Nanobody side chains against an archaeal NusA-like factor

An arginine on a helix, with leucines nearby, was the most distinctive residue of this site. The target was an archaeal NusA-like transcription termination signal-binding factor, possibly a single domain of it, and the binder was a nanobody. All structures and binding effects here were predicted; none were measured.

Target sequence: MVRIKLDTDSLRFVGLFESVTGARVKDCIVGNNKIIFVVEEGQAGLAIGRRGSNIVALQNKLNKKVEVIEFSQDPVKFASNIFHPAKLGRSYVSTDSSGNSILHLSPESDKGLVKSKFKYATQLIKRYHNITIVRLT

Starting nanobody: QVQLVQSGGGLVQAGGSLRLSCAASVRTFRIVLMGWYRQAPGKQRELVADILKNGIAYYADSGKGRFTISRDNAKNTVYLQMNRLKPEDTAVYYCHAFLKKGGPADAWGQGTQVTVSS

This is the structural model for those sequences.
Amino acid sequence: MVRIKLDTDSLRFVGLFESVTGARVKDCIVGNNKIIFVVEEGQAGLAIGRRGSNIVALQNKLNKKVEVIEFSQDPVKFASNIFHPAKLGRSYVSTDSSGNSILHLSPESDKGLVKSKFKYATQLIKRYHNITIVRLT
Amino acid sequence: QVQLVQSGGGLVQAGGSLRLSCAASVRTFRIVLMGWYRQAPGKQRELVADILKNGIAYYADSGKGRFTISRDNAKNTVYLQMNRLKPEDTAVYYCHAFLKKGGPADAWGQGTQVTVSS
């Protein structure tokens, strides 16, 4: 089963990324000036390359900023990865009486960065985890 | 060292066809993708098409539907079939390879003139 949700441009971007880095792409999000690659857990170092060389090369070829996010099976860790370098304090998952899973995030630094990423972070978290609601506390 | 040797090109009447070839000789470099750029007089060099080792191809709008890129991985060779050529396709065509050895690198062929007469 193909896990990548791809249009034509995304197929080319993923193919180029995997060929350059050797990392496996779990997801690719294409924005106006930025492409975000979610890589399989444990593969961020491979994706970035020595001294960031893979990222620099991809940015030059694609004429877009490239961001790498490492997937995690733990939704709290995944959120931390998405919001890097912003620091999150105590973050946790709770369940309400209706069975909804709520991910609670407590930004400790770079709150502007957290706010700017919040919409796409929420979409990405919900796509890969059984999280119904993401809240900043 | 990487060398890209181009062949093909020349003069053709509008509506005609040409096939460009580019063979790469590489030793320690891994070829990530190959393709063609073109440059007409007074214009900036522009991507025409490229193709990854796994066969995924991209076409710029100017040649979409008329041009086909393909590759022979055993020969490290890429081909551009150009059909229904128009005078505005007149340019010098440059083979390009995007490579990796430690860090990324670009290699360029010598260029070949394509001239489409009306």

Numbering ran sequentially along each chain, without an antibody scheme. Every edit was in the nanobody, and each candidate was compared with the baseline, the best design so far. The first baseline was the starting nanobody, which had no reliably modelled binding position.

Candidate 1. L to V at position 33, in CDR1, was predicted to be roughly binding-neutral. Valine shortened the side chain while keeping it hydrophobic. Neither version docked convincingly, so there were no contacts to compare, and L33 stayed.

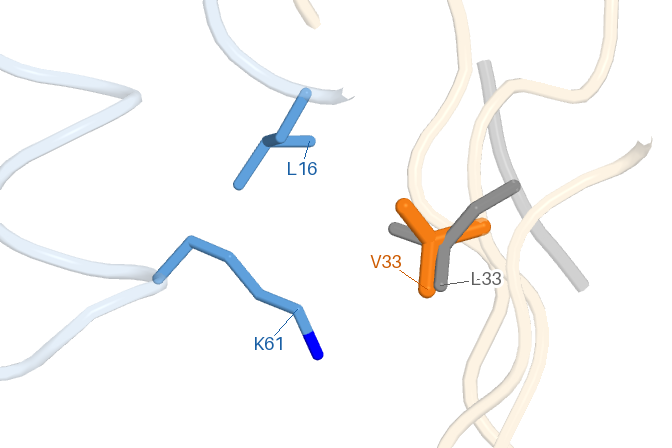
L to V at position 33 is shown near target L16 and K61, with the old side chain gray, the new one orange and target residues blue. Only one of the repeated predictions is pictured each time, with dashes for its possible hydrogen bonds; the discussion ignores those that don't recur across predictions.

Candidate 2. For predicted binding, L to E at position 33 with P to G at position 104, in CDR3, was detrimental. The pair added a negative charge and removed a ring that stiffens the backbone. With no trustworthy complex before or after, the cause was unclear, and neither edit was kept.

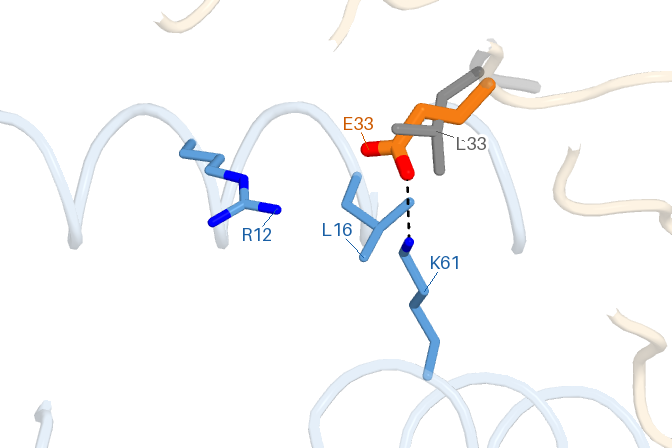
L to E at position 33 is shown with target R12, L16 and K61.

Candidate 3. L to E at position 52, in CDR2, with F to V at position 98, in CDR3, brought a decline from the baseline in predicted affinity. Both edits removed hydrophobic bulk, but placement remained uncertain and contacts offered no explanation. The baseline stood.

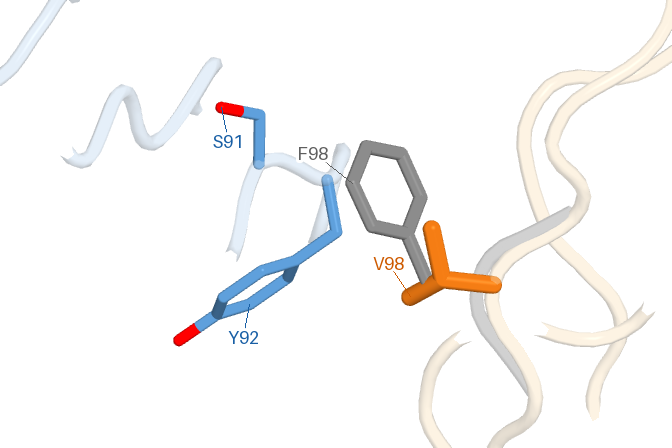
F to V at position 98 is shown with target S91 and Y92, the old binder laid onto the new pose.

Candidate 4. With I to D at position 56, in CDR2, and K to N at position 100, in CDR3, the modelled complex seemed more loosely bound. The nanobody became more negative and still lacked a dependable orientation, so neither edit could be singled out. Both were dropped.

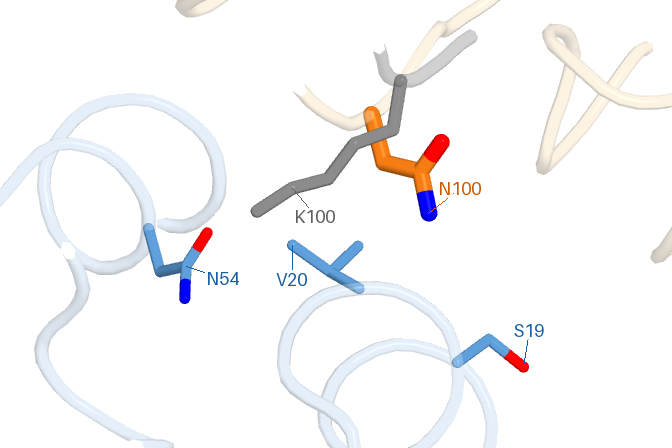
K to N at position 100 is shown with target S19, V20 and N54.

Candidate 5. F to L at position 98 was a large gain for predicted binding. The nanobody now took up a defined position, with L98 just brushing target L16 and V20. Such light contact hardly explained the gain; perhaps leucine fitted where the rigid ring could not, letting the surrounding residues settle against the target. This became the baseline.

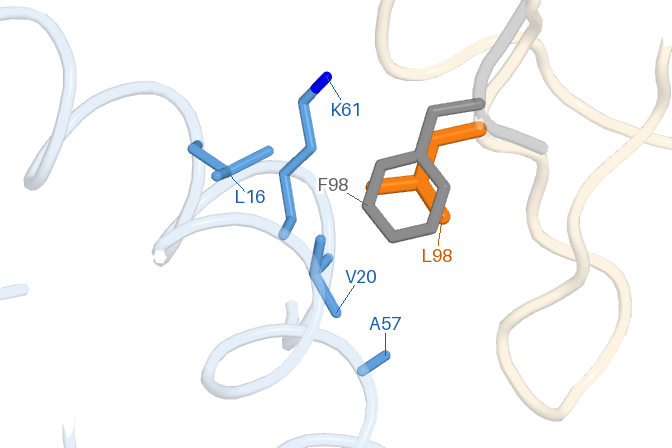
F to L at position 98 is shown with target L16, V20, A57 and K61.

Candidate 6. Three edits, V to D at position 32 in CDR1 and D to F at position 50 and A to V at position 57 in CDR2, were highly detrimental to predicted binding. In the baseline, V32 rested on target S19, D50 formed salt bridges with target R12 and K61, and the nanobody's A57 grazed target T8. The candidate no longer docked reliably. Losing the salt bridges was a plausible cause, though the edits were not separated, and none was kept.

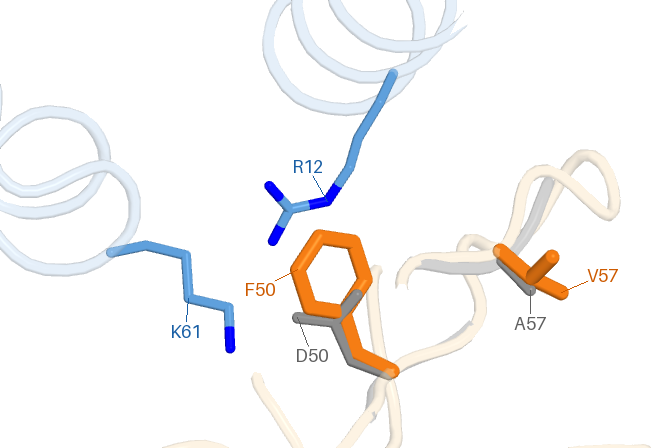
D to F at position 50 and A to V at position 57 are laid onto the earlier pose, with target R12 and K61.

Candidate 7. L to N at position 52 with L to F at position 98 produced a steep decline in predicted affinity. L52 had lain against target G15 and L16, where glycine's lack of a side chain allows a close approach. The defined binding position vanished. Restoring the starting phenylalanine could have caused that by itself, so the asparagine could not be judged separately. Both leucines stayed.

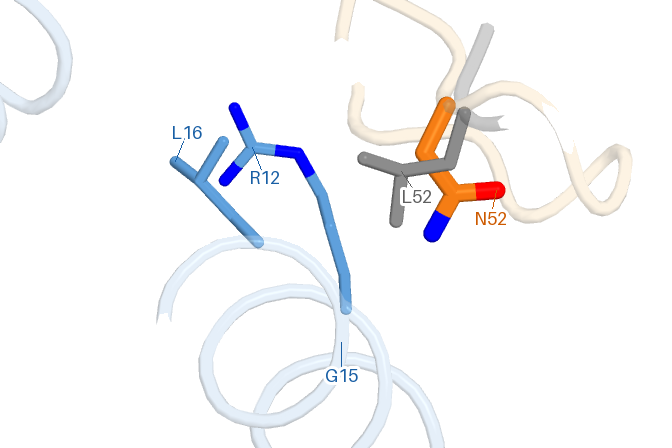
L to N at position 52 is shown with target R12, G15 and L16.

Candidate 8. With V to T at position 32, the modelled complex seemed far more loosely bound. V32 had packed against target S19, whereas the threonine variant had no credible placement. The two side chains have nearly the same shape, with a hydroxyl replacing a methyl, which suggested a need for a nonpolar group even opposite a serine. V32 was retained.

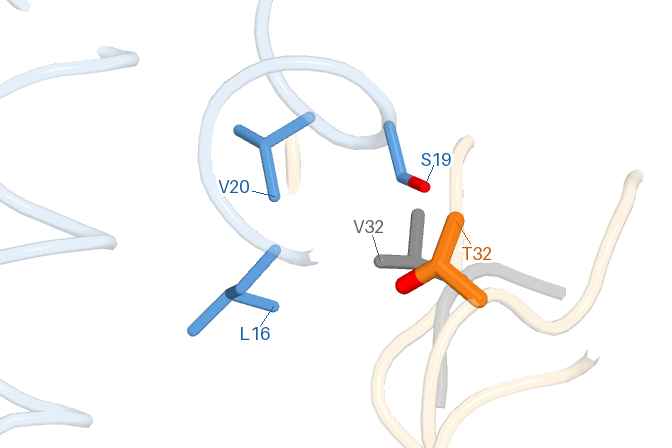
V to T at position 32 is shown with target L16, S19 and V20.

Candidate 9. L to A at position 98 was a large loss for predicted binding. The light contacts with target L16 and V20 went, along with any reliable docking. Since phenylalanine had also fared poorly, the position appeared to need an intermediate size, with alanine perhaps leaving a gap. L98 stayed.

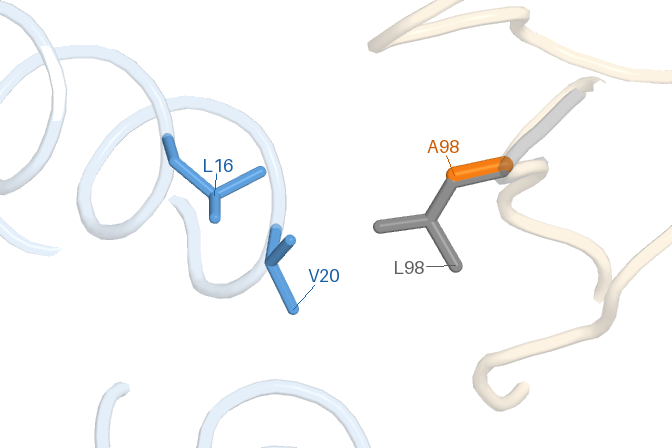
L to A at position 98 is laid onto the earlier pose, with target L16 and V20.

Candidate 10. For predicted binding, A to G at position 105, in CDR3, was detrimental. Neither residue touched the target consistently, so contacts did not explain the result. Glycine may have made the loop more flexible and costlier to order. The edit was discarded.

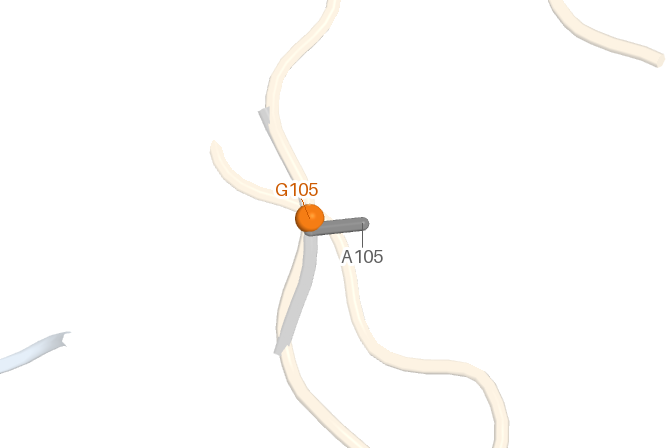
A to G at position 105 is shown, with no target residue close enough to draw.

Candidate 11. L to T at position 33, I to L at position 56 and L to E at position 98 together brought a sharp decline in predicted affinity. L33 had packed against target K61, and I56 against target L11 and R12; lysine and arginine both offer hydrocarbon stems for such packing. No convincing complex remained. A charge beside target L16 and V20 was a likely liability, but it was not tested alone. The baseline was unchanged.

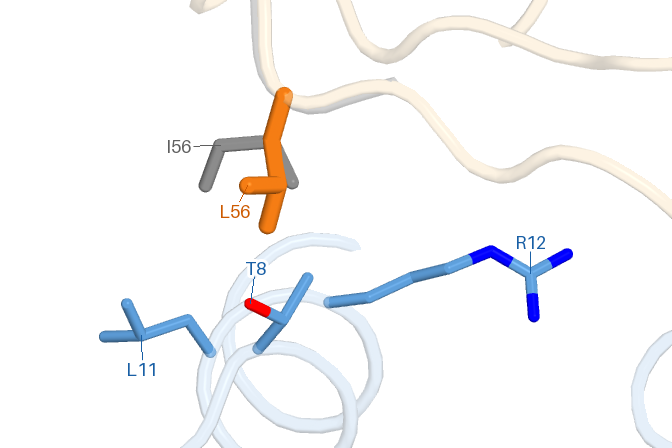
I to L at position 56 is laid onto the earlier pose, with target T8, L11 and R12.

Candidate 12. With L to W at position 33, D to I at position 50 and L to V at position 52, the modelled complex seemed much more loosely bound. The edits enlarged the residue against target K61, removed the acid bridging target R12 and K61, and shortened the residue over target G15 and L16. Any of these might have left the docking uncertain, and none was carried forward.

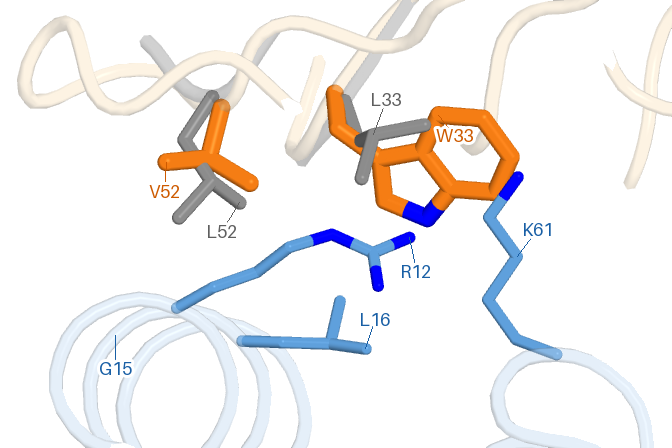
L to W at position 33 and L to V at position 52 are laid onto the earlier pose, with target R12, G15, L16 and K61.

Candidate 13. D to H at position 50 was a large loss for predicted binding. The nanobody still docked, but histidine only skimmed target R12 and K61, where aspartate had formed salt bridges. Target K61 also lost its packing with L33 and its hydrogen bond with framework Y37, instead meeting L98 and forming a salt bridge with D106. Those new contacts did not compensate, suggesting that the negative charge was needed at position 50 itself. D50 stayed.

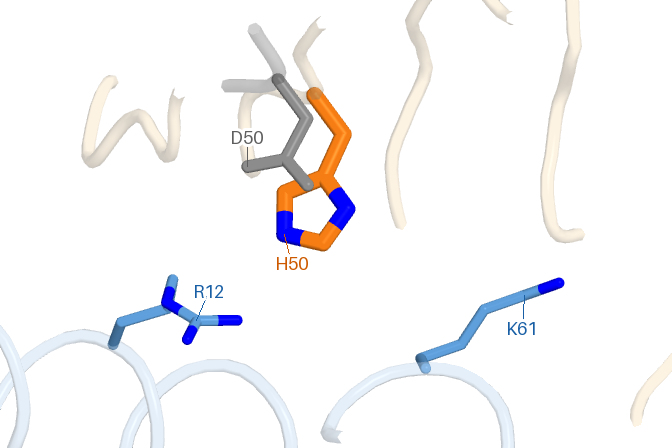
D to H at position 50 is shown with target R12 and K61.

Candidate 14. For predicted binding, G to D at position 102 with G to A at position 103, both in CDR3, was beneficial. Neither glycine had held a steady contact; D102 also made none, and A103 just reached target S53. Meanwhile, K100 lost its packing on target V20 and its hydrogen bond to target N54. Contacts thus explained little, although replacing two glycines may have steadied the loop. Both edits entered the baseline.

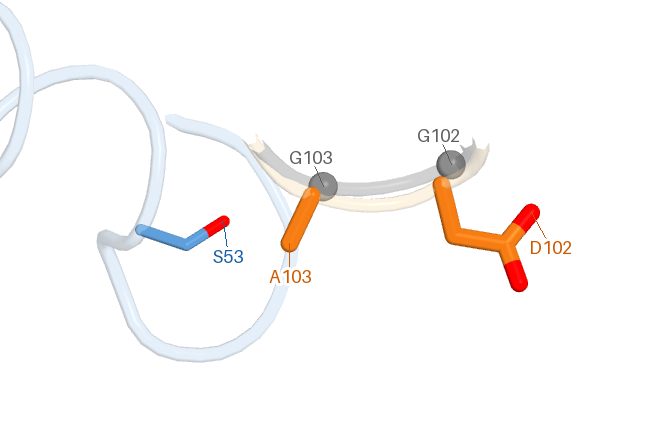
G to D at position 102 and G to A at position 103 are shown with target S53.

Candidate 15. I to F at position 56, K to Y at position 100 and D to N at position 106, in CDR3, together improved on the baseline's predicted affinity. F56 kept isoleucine's partners, target L11 and R12, while offering them a broader face. K100 had hydrogen-bonded to the backbone of target V20; Y100 instead packed on target V20 and N54 and hydrogen-bonded to N54, as suits a ring with a polar tip. Position 106 had no steady contact either way. The credit could not be divided, and all three edits were carried forward.

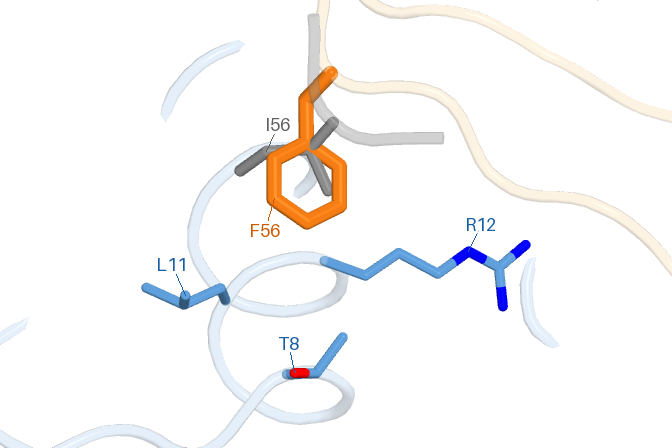
I to F at position 56 is shown with target T8, L11 and R12.

Candidate 16. With R to Y at position 30, in CDR1, L to H at position 52 and F to L at position 56, the modelled complex seemed far more loosely bound. R30 had hydrogen-bonded to the backbone of target S19, while L52 and F56 covered target L11, R12, G15 and L16. The candidate could not be placed reliably, possibly because several contacts along one helix were disturbed at once. The edits were dropped.

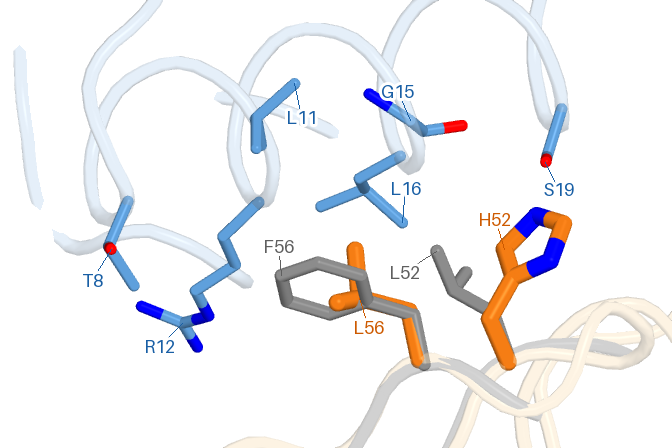
L to H at position 52 and F to L at position 56 are laid onto the earlier pose, with target L11, R12, G15 and L16.

The overall best was candidate 15, carrying F56, L98, Y100, D102, A103 and N106. It was predicted to bind far better than the starting nanobody, with moderate confidence in its interface.

Final nanobody: QVQLVQSGGGLVQAGGSLRLSCAASVRTFRIVLMGWYRQAPGKQRELVADILKNGFAYYADSGKGRFTISRDNAKNTVYLQMNRLKPEDTAVYYCHALLYKDAPANAWGQGTQVTVSS

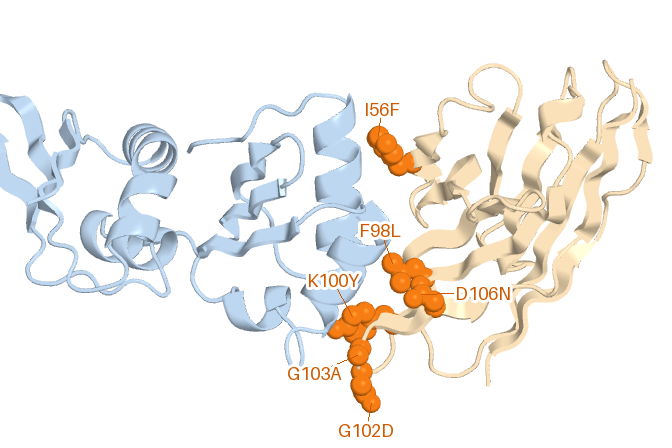
The final complex is shown with the target pale blue, the nanobody pale orange and side chains that differ from the start as orange spheres.

The predictions favored an acid at nanobody position 50, paired with target R12 and K61, amid hydrophobic packing. Single edits also supported a nonpolar valine at position 32, against target S19 and V20, and a mid-sized leucine at position 98, although L98 was not among the final model's main contacts.

Evidence for the remaining positions came mostly from grouped edits or modelled contacts. It favored leucine at 52 over target G15 and L16, aromatic rings at 56 and 58 against target R12, and tyrosine at 100 against target V20 and N54. Nanobody L33 and Y37 held target K61, R30 bonded to the backbone of target S19, and P104 rested on target S53 and A57. The predictions argued against removing the charge at 50, adding polarity at 32, using phenylalanine or alanine at 98, and placing glycine at the tested positions from 102 to 105 in CDR3.